# Side-chain substitutions in a minibinder for 4-hydroxy-tetrahydrodipicolinate synthase

The target is bacterial 4-hydroxy-tetrahydrodipicolinate synthase.

Target sequence: MYNNKPKTNITIEPATAARLAEIPNIVGVKDSTGDFTNLLEYIRLTKDNPDFHVLVGRDTLIYAGLCCGAVGSIASCANVAPRLVADIYDKYMAGDREGALEAQFKLNPLRLATSMGTFPEVIKEGLMQMGFPVGRCLAPIKELNADQKVKLHQVLAQLGLVAD

Starting binder sequence: HHGPYLAEVEHKANDDPDFANDDGVVSLFVKADTDDPEEVLRFVIDAELPDVDPADVTITRDADGNALATVKHGGRIYNYKATIIGS

Modelled complex:
């Protein structure tokens, strides 16, 4: 039978981050692990340090992280849907918690779609489907297949980012 | 006040696809030069970082200009390479 233990080998433990946060030039941490308990422990252990802040690095956890004391996010979807990512933060800060959660739920299908291929390829495909006219810096890597391109287009169309 | 600095980190990092999609990564943000808000260092720690005294952590540059965090712990020296955001 499997010994299916979750991987918990996080490279910077929250307690270690809290000690490092005492160094004046160490100003924050971005948590992209997808482990919400880990994110909360960064926040909890540094909540009394006004010079150190926690950023959410997993797109699907932005709203929840803000509710618990994260100060912002660094999200892969911001390259494709910058307004939608910003809406989560802006609506949360305006006290519109329902609107912020709605924006989070609109973002989630896009973030989940980006998992169907390698990160650089999915983001670049999305930008190409949007016809982005400026700063198209694409490196050749494994291309999405036709079904993946259709699924990505459908998600972008549902968000109003491309014509359907 | 560290608010404007971290907001600039957030802005520059969100414009960099290679930085913005770091599944499974924890990044530590360090000001390498207190008078230069444009230079932001990210440390991607690929090994477990020991519990250390802040006084035993230094930031240096190697011969190629790469920023390194040097951590002294238990008689050992650990070096972590930094990535400059928005350079």
């Amino acid at each position: 039978m499997y010994n299916n233990k979750p991987k918990t080998n996080i490279t910077i433990e929250p307690a270690t981050a809290a000690r490092l946060a005492e160094i004046p030039n160490i100003v924050g941490v971005k948590d992209s692990t997808g482990d919400f308990t880990n994110l909360l422990e960064y926040i909890r252990l540094t909540k009394d340090n006004p010079d150190f802040h926690v950023l959410v690095g997993r797109d699907t956890l932005i709203y929840a992280g803000l509710c618990c004391g994260a100060v912002g996010s660094i999200a892969s979807c911001a390259n494709v849907a910058p307004r939608l990512v910003a809406d989560i933060y802006d609506k949360y800060m305006a006290g519109d918690r329902e609107g912020a959660l709605e924006a989070q739920f609109k973002l989630n299908p896009l973030r989940l779609a980006t998992s169907m291929g390698t990160f650089p390829e999915v983001i670049k495909e999305g930008l190409m489907q949007m016809g982005f006219p400026v700063g198209r810096c694409l490196a050749p890597i494994k291309e999405l297949n036709a079904d993946q391109k259709v699924k990505l287009h459908q998600v972008l169309a549902q968000l109003g980012l491309v014509a359907d | 006040h560290h608010g404007p600095y971290l907001a600039e980190v957030e802005h520059k990092a969100n414009d960099d696809p290679d930085f913005a999609n770091d599944d499974g990564v924890v990044s530590l943000f360090v000001k390498a030069d207190t008078d230069d808000p444009e230079e932001v260092l990210r440390f991607v720690i690929d090994a477990e970082l020991p519990d250390v005294d802040p006084a035993d952590v230094t930031i240096t540059r190697d011969a190629d200009g790469n920023a390194l965090a040097t951590v002294k712990h238990g008689g050992r020296i650990y070096n972590y390479k930094a990535t400059i955001i928005g350079s």

Every structure and outcome here is a computed prediction, and none comes from a measurement.

Trial 1. The substitution is A20->Q, in a binder loop where the alanine rests against target S76. It is expected to leave binding about as it is, so the starting design remains the parent, the best design so far. The glutamine keeps S76, reaches target F119, and hydrogen-bonds to target N79 and the backbone of A75. Burying a polar group costs it bonds to water, which may cancel the benefit.

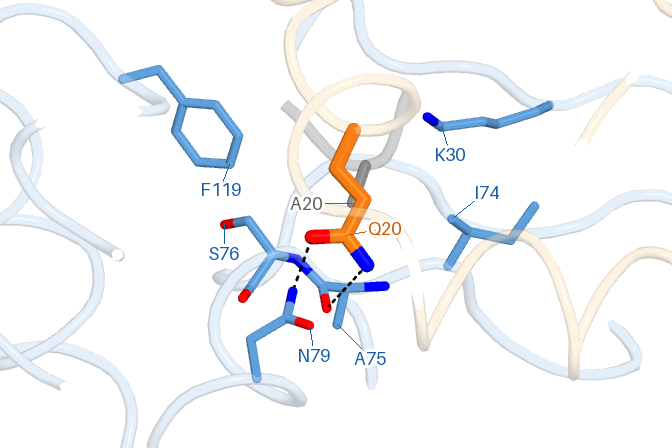
A20->Q near target A75, S76, N79 and F119, with the old side chain in gray, the new one in orange and target residues in blue. Each close-up shows one of several predicted models, with close polar atoms joined by dashes; the description keeps to bonds found in a majority of the models.

Trial 2. E10->S shortens a side chain on the binder's first strand, where the glutamate lies against target G72 and S73 and hydrogen-bonds to the S73 backbone. The predicted consequence for complex formation is a gain, and this design becomes the parent. The serine sits against target L55 and I74, while binder F29 reaches target L55 and binder H11 reaches target Y89. A small, uncharged residue probably fits beside these hydrophobic side chains more easily than a carboxylate does.

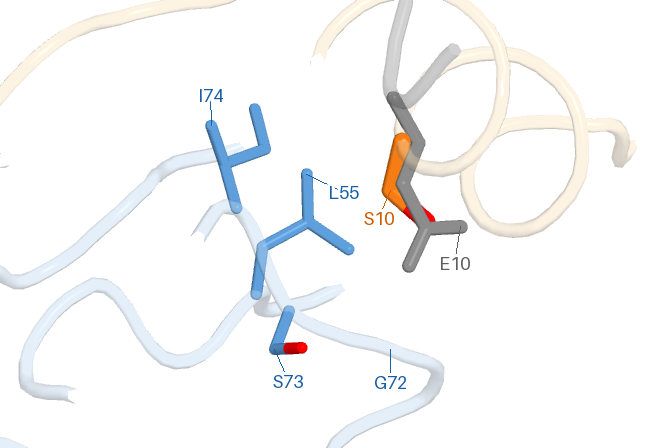
E10->S with target L55, G72, S73 and I74.

Trial 3. D53->W replaces a binder loop aspartate that only grazes target R19. The model estimates that this diminishes binding, and the parent is kept. The tryptophan finds target L20 and I26, but two neighboring hydrogen bonds disappear, from the backbone of binder L49 to target T11 and from that of binder V52 to target R19. Accommodating the large ring may disturb the loop more than the hydrophobic contact repays.

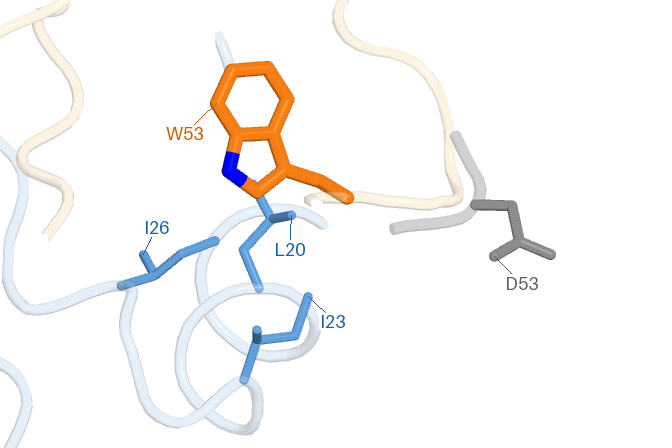
D53->W with target L20, I23 and I26, the old binder overlaid on the new pose.

Trial 4. N14->D alters a binder loop asparagine that hydrogen-bonds to the backbone of target S73 and A75 and lies against I74 and A78. The substitution is expected to weaken binding and is dropped. The aspartate merely brushes target N79, and binder S10 and A13 lose target L55 and I74, respectively. An asparagine amide can donate hydrogen bonds to backbone carbonyls, whereas a carboxylate cannot, which probably explains the loss.

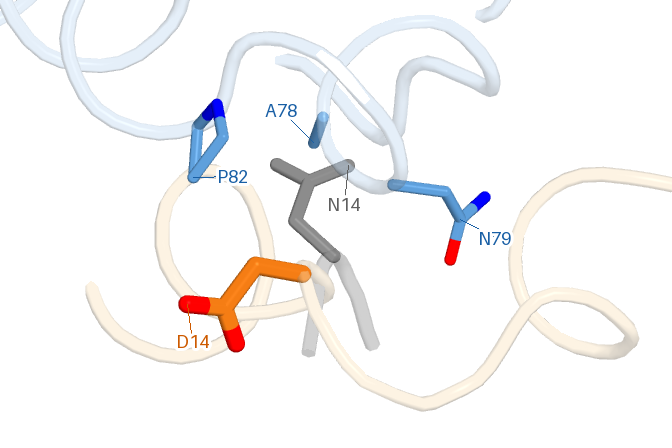
N14->D with target A78, N79 and P82, the old binder overlaid on the new pose.

Trial 5. T34->Q lengthens a binder loop residue that touches target P24 and N25. The predicted consequence for complex formation is little or no difference, so the parent stands. The glutamine makes no lasting contact with the target, while binder L6 picks up target G28. Either the threonine's contacts matter little or the new one compensates for them.

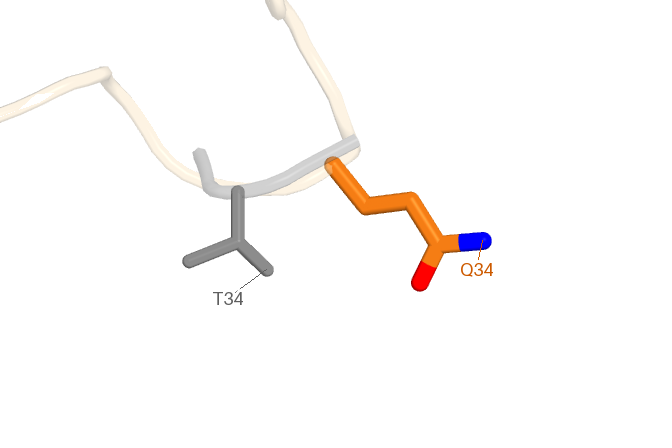
T34->Q, with the old binder overlaid on the new pose and no target residue near enough to draw.

Trial 6. R42->F changes an arginine in the binder's helix that sits close to another positive charge, target K30. The model estimates that binding is greatly diminished, and the substitution is discarded. The variant cannot be placed on the target with confidence, so it offers no reliable contacts to interpret. Removing a repulsive charge might seem helpful, but the bulky aromatic replacement may bring a larger problem of its own.

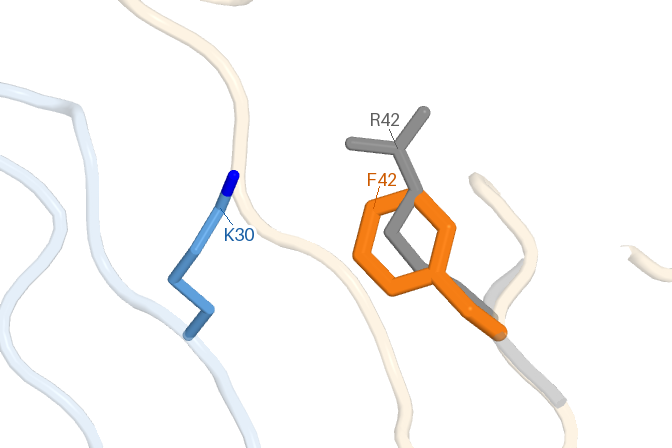
R42->F with target K30.

Trial 7. A20->V puts a branched side chain in the binder loop, where the parent's alanine lightly touches target S76 and F119. This is expected to weaken binding, and the parent is retained. The valine has no consistent target partner, and the binder settles differently. Binder L6 loses target H53 and L55, and binder S10 also loses L55, while binder P4, Y5 and F19 gain target Y89, L55 and P120, respectively. Branching next to the backbone may constrain this loop in a way that alanine and glutamine do not.

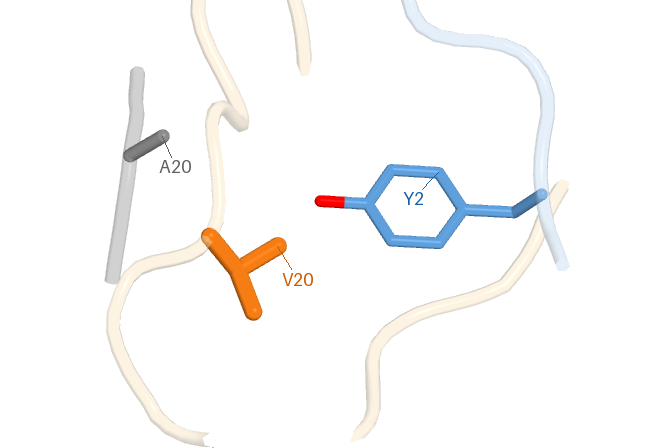
A20->V with target Y2, the old binder overlaid on the new pose.

Trial 8. H1->K changes the binder's first residue, which has no regular contact with the target. The predicted effect on complex formation is negligible, and the parent stays. The lysine finds no partner either. Binder K31 loses a backbone hydrogen bond to target N25 and binder P54 leaves target R19, apparently at little cost. A chain end away from the interface probably has little influence.

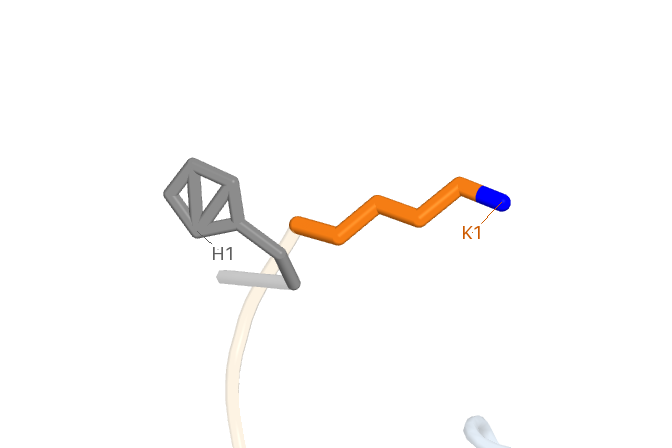
H1->K, with no target residue near enough to draw.

Trial 9. R42->I returns to the binder's helical arginine near target K30. The model estimates essentially unchanged binding, so the substitution is not adopted. The isoleucine stays clear of the target, while small changes occur elsewhere, including a hydrogen bond to the target S73 backbone gained by binder S10 and lost by binder N14. Since both isoleucine and phenylalanine remove the charge, the loss in trial 6 more likely reflects the ring's size or shape. Relieving the repulsion brings no evident benefit.

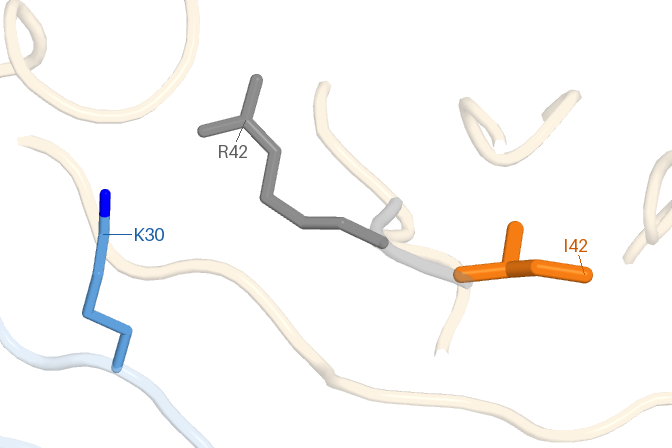
R42->I with target K30.

Trial 10. A20->E places a negative charge on the binder loop, replacing the alanine that skims target S76 and F119. It is expected to improve binding greatly, and the design becomes the parent, carrying both E10->S and A20->E. The glutamate itself only brushes target F119 and P120, but the binder adopts a different position. Binder E8 forms a salt bridge with target K30, binder S27 lies against that same lysine, and binder K31 rests against target N25. Binder L6 gives up target H53 and L55, and binder S10 also leaves L55.

The benefit probably comes from this rearrangement. Glutamine, similar in shape, gave no predicted gain in the starting design, which hints that charge matters, although the glutamate's own contacts do not explain the move.

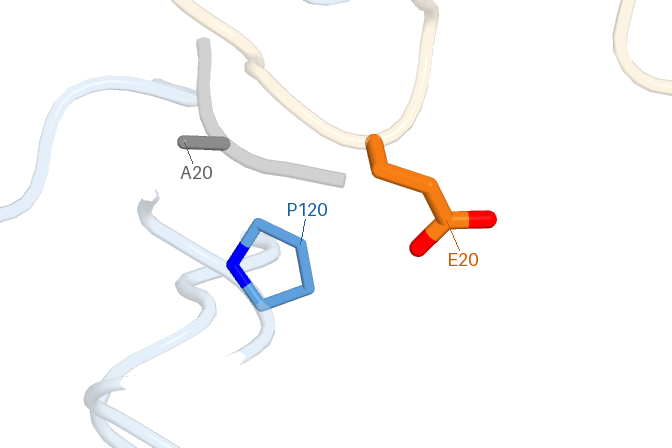
A20->E with target P120, the old binder overlaid on the new pose.

Trial 11. A47->V enlarges a residue in the binder's helix whose backbone hydrogen-bonds to target R19. The predicted consequence for complex formation is a loss, and the parent is kept. The valine makes only slight contact with target T11, and the binder moves. The salt bridge from binder E8 to target K30 breaks, and binder K31 and F43 lose their packing against target N25, while binder P4 and L6 reach target H53. Valine is bulkier than alanine and less suited to a helix, and either property could unsettle the fit.

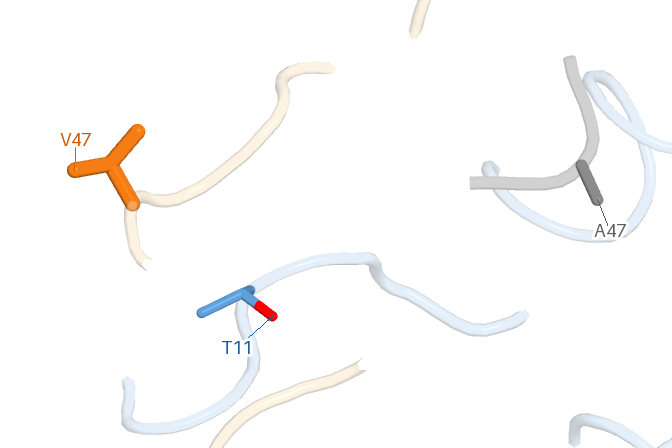
A47->V with target T11, the old binder overlaid on the new pose.

Trial 12. F29->W enlarges a ring on the binder's second strand. The phenylalanine pairs its backbone with target V27 and G28 and contacts G28, V29, K30, L55 and I74. The model estimates about the same binding, so the parent continues. The tryptophan preserves the backbone bonds and all these contacts except K30. The site seems to accept either aromatic residue without rewarding extra size.

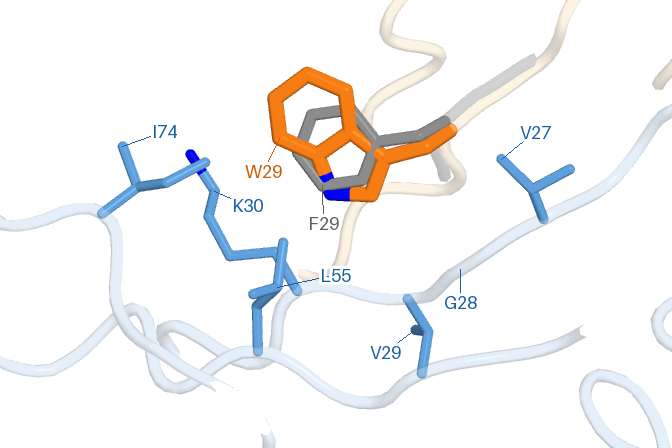
F29->W with target V27, G28, V29, K30, L55 and I74.

Trial 13. H11->E replaces a histidine on the binder's first strand that rests against target T11 and I12. This is expected to weaken binding greatly and is not kept. The binder is repositioned, leaving the glutamate just within reach of target Y89. Binder E8 and S27 lose their contacts with target K30, and binder L28 loses target V29. New salt bridges from binder D22 to target K30 and from binder D23 to target R111 do not make up the difference. A carboxylate is probably a poor replacement for a ring lying against isoleucine.

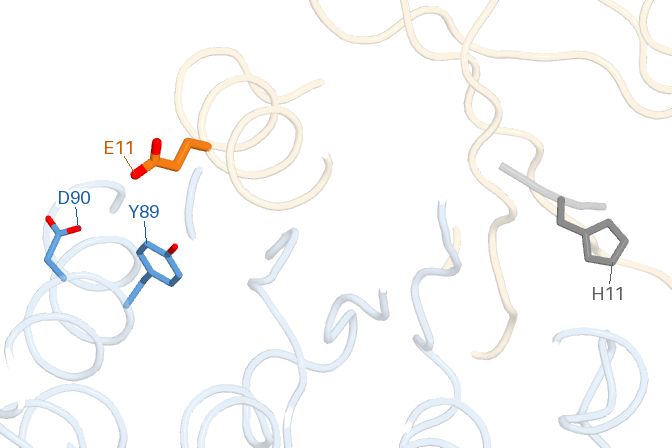
H11->E with target Y89 and D90, the old binder overlaid on the new pose.

Trial 14. L28->Y changes a leucine on the binder's second strand that contacts target I12 and V29. No real difference in complex formation is predicted, and the parent stands. The tyrosine keeps V29 and trades I12 for target A17, L20 and I26. Binder F43 gains target I23, and binder A47 and E48 gain target L20, but E48 loses target T16 and R19, and binder V26 loses target Y42. The gains and losses appear to balance.

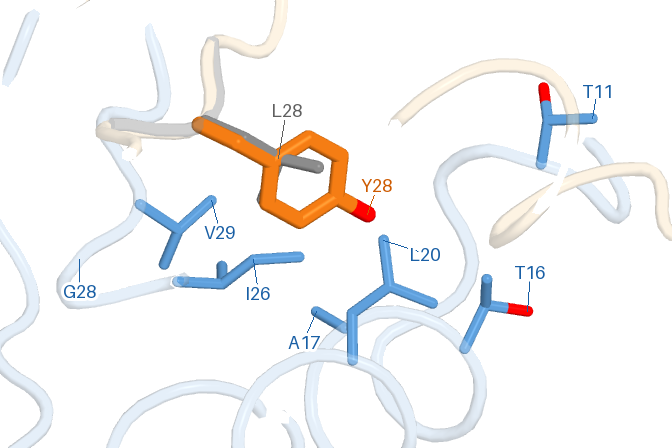
L28->Y with target A17, L20, I26 and V29.

Trial 15. N21->D adds a negative charge at a binder loop position that has no persistent target contact. The model estimates that binding hardly changes, and the parent is retained. The aspartate touches target F119, and binder D23 gains a salt bridge with target R111. Salt bridges open to water often contribute little, which may be the case here.

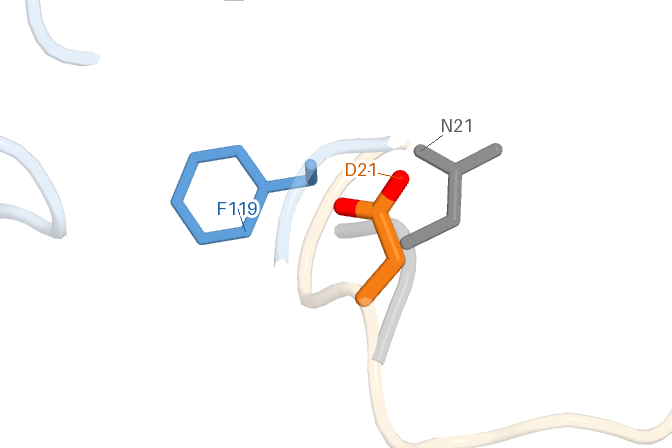
N21->D with target F119.

Trial 16. L28->F again replaces the binder leucine beside target I12 and V29. It is expected to leave binding much as it is, so the parent stays. The phenylalanine keeps both partners and adds target A17, L20 and I26. Binder F43 reaches target I23, while binder E48 exchanges target T16 for I12. This hydrophobic pocket seems to have room for a ring, although leucine may already supply most of the benefit.

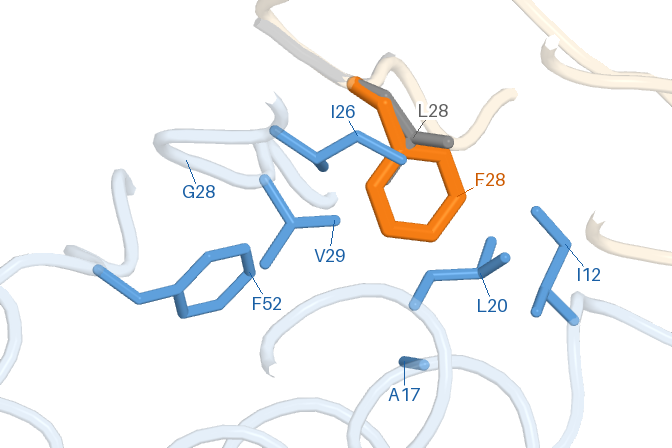
L28->F with target I12, A17, L20, I26 and V29.

Trial 17. L28->M offers a flexible, unbranched side chain in place of the binder leucine that meets target I12 and V29. The predicted consequence for complex formation is no appreciable difference, and the parent is kept. The methionine holds both contacts and extends to target L20 and F52, while binder E48 loses target T16. Taken with tyrosine and phenylalanine, this suggests that the pocket tolerates several shapes of largely hydrophobic side chain.

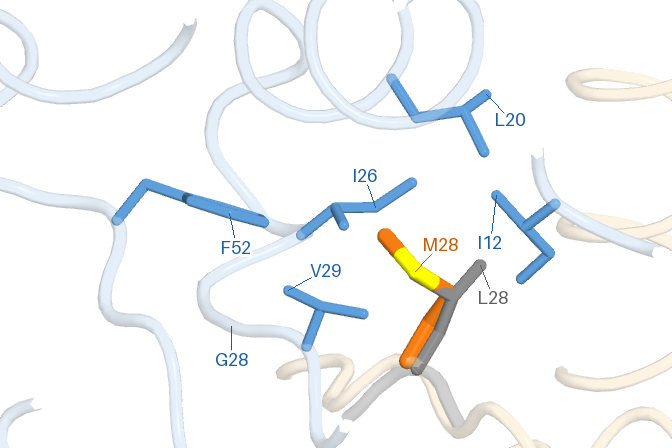
L28->M with target I12, L20, V29 and F52.

Trial 18. E8->W replaces the glutamate on the binder's first strand that forms a salt bridge with target K30. The model estimates greatly diminished binding, and the substitution is dropped. The binder moves, and the tryptophan lies against target Y89. Binder S27 loses target K30, and binder K31 and F43 lose their packing against target N25. Like charges also approach each other, binder R42 near target K30 and binder E48 near target E13. The salt bridge probably helps hold the parent's arrangement, though the ring's bulk may contribute to the loss.

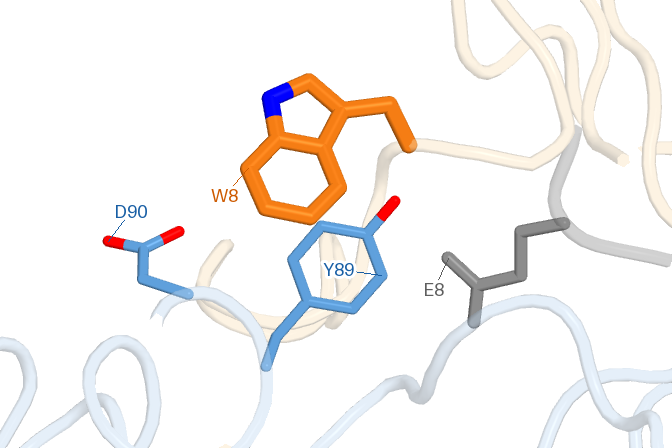
E8->W with target Y89 and D90, the old binder overlaid on the new pose.

The best design overall comes from trial 10 and carries E10->S and A20->E. It is predicted to bind far better than the starting design, with a confidently modelled interface.

Final binder sequence: HHGPYLAEVSHKANDDPDFENDDGVVSLFVKADTDDPEEVLRFVIDAELPDVDPADVTITRDADGNALATVKHGGRIYNYKATIIGS

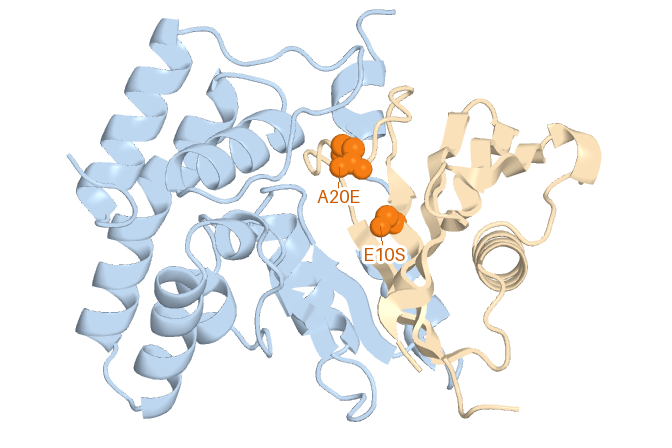
The final complex, with the target in pale blue, the binder in pale orange and the side chains that differ from the start as orange spheres.

The predictions favor a binder that pairs its backbone with the target's, here through binder V25, S27, F29 and K31 along target N25 to S32. On this strand, phenylalanine or tryptophan suits position 29, facing target L55 and I74. Leucine, methionine or an aromatic residue suits position 28, facing the pocket around target V29.

Around that core, the predictions favor glutamate at binder position 8 to pair with target K30, histidine at 11 against target T11 and I12, and alanine at 47 beside target R19. Serine at 10 and glutamate at 20 are also preferred, the latter apparently through its effect on the binder's placement. Binder D22 and D23 meet target R111 and R58, although their individual contributions are untested.

The substitutions to avoid, by these predictions, are tryptophan at binder position 8, glutamate at 11 and valine at 47, each of which displaces the binder and breaks the salt bridge from binder E8 to target K30. In the earlier arrangement, aspartate at 14, valine at 20, phenylalanine at 42 and tryptophan at 53 are also disfavored. Added contacts alone often bring no predicted gain, so each substitution is best judged by what happens across the whole interface.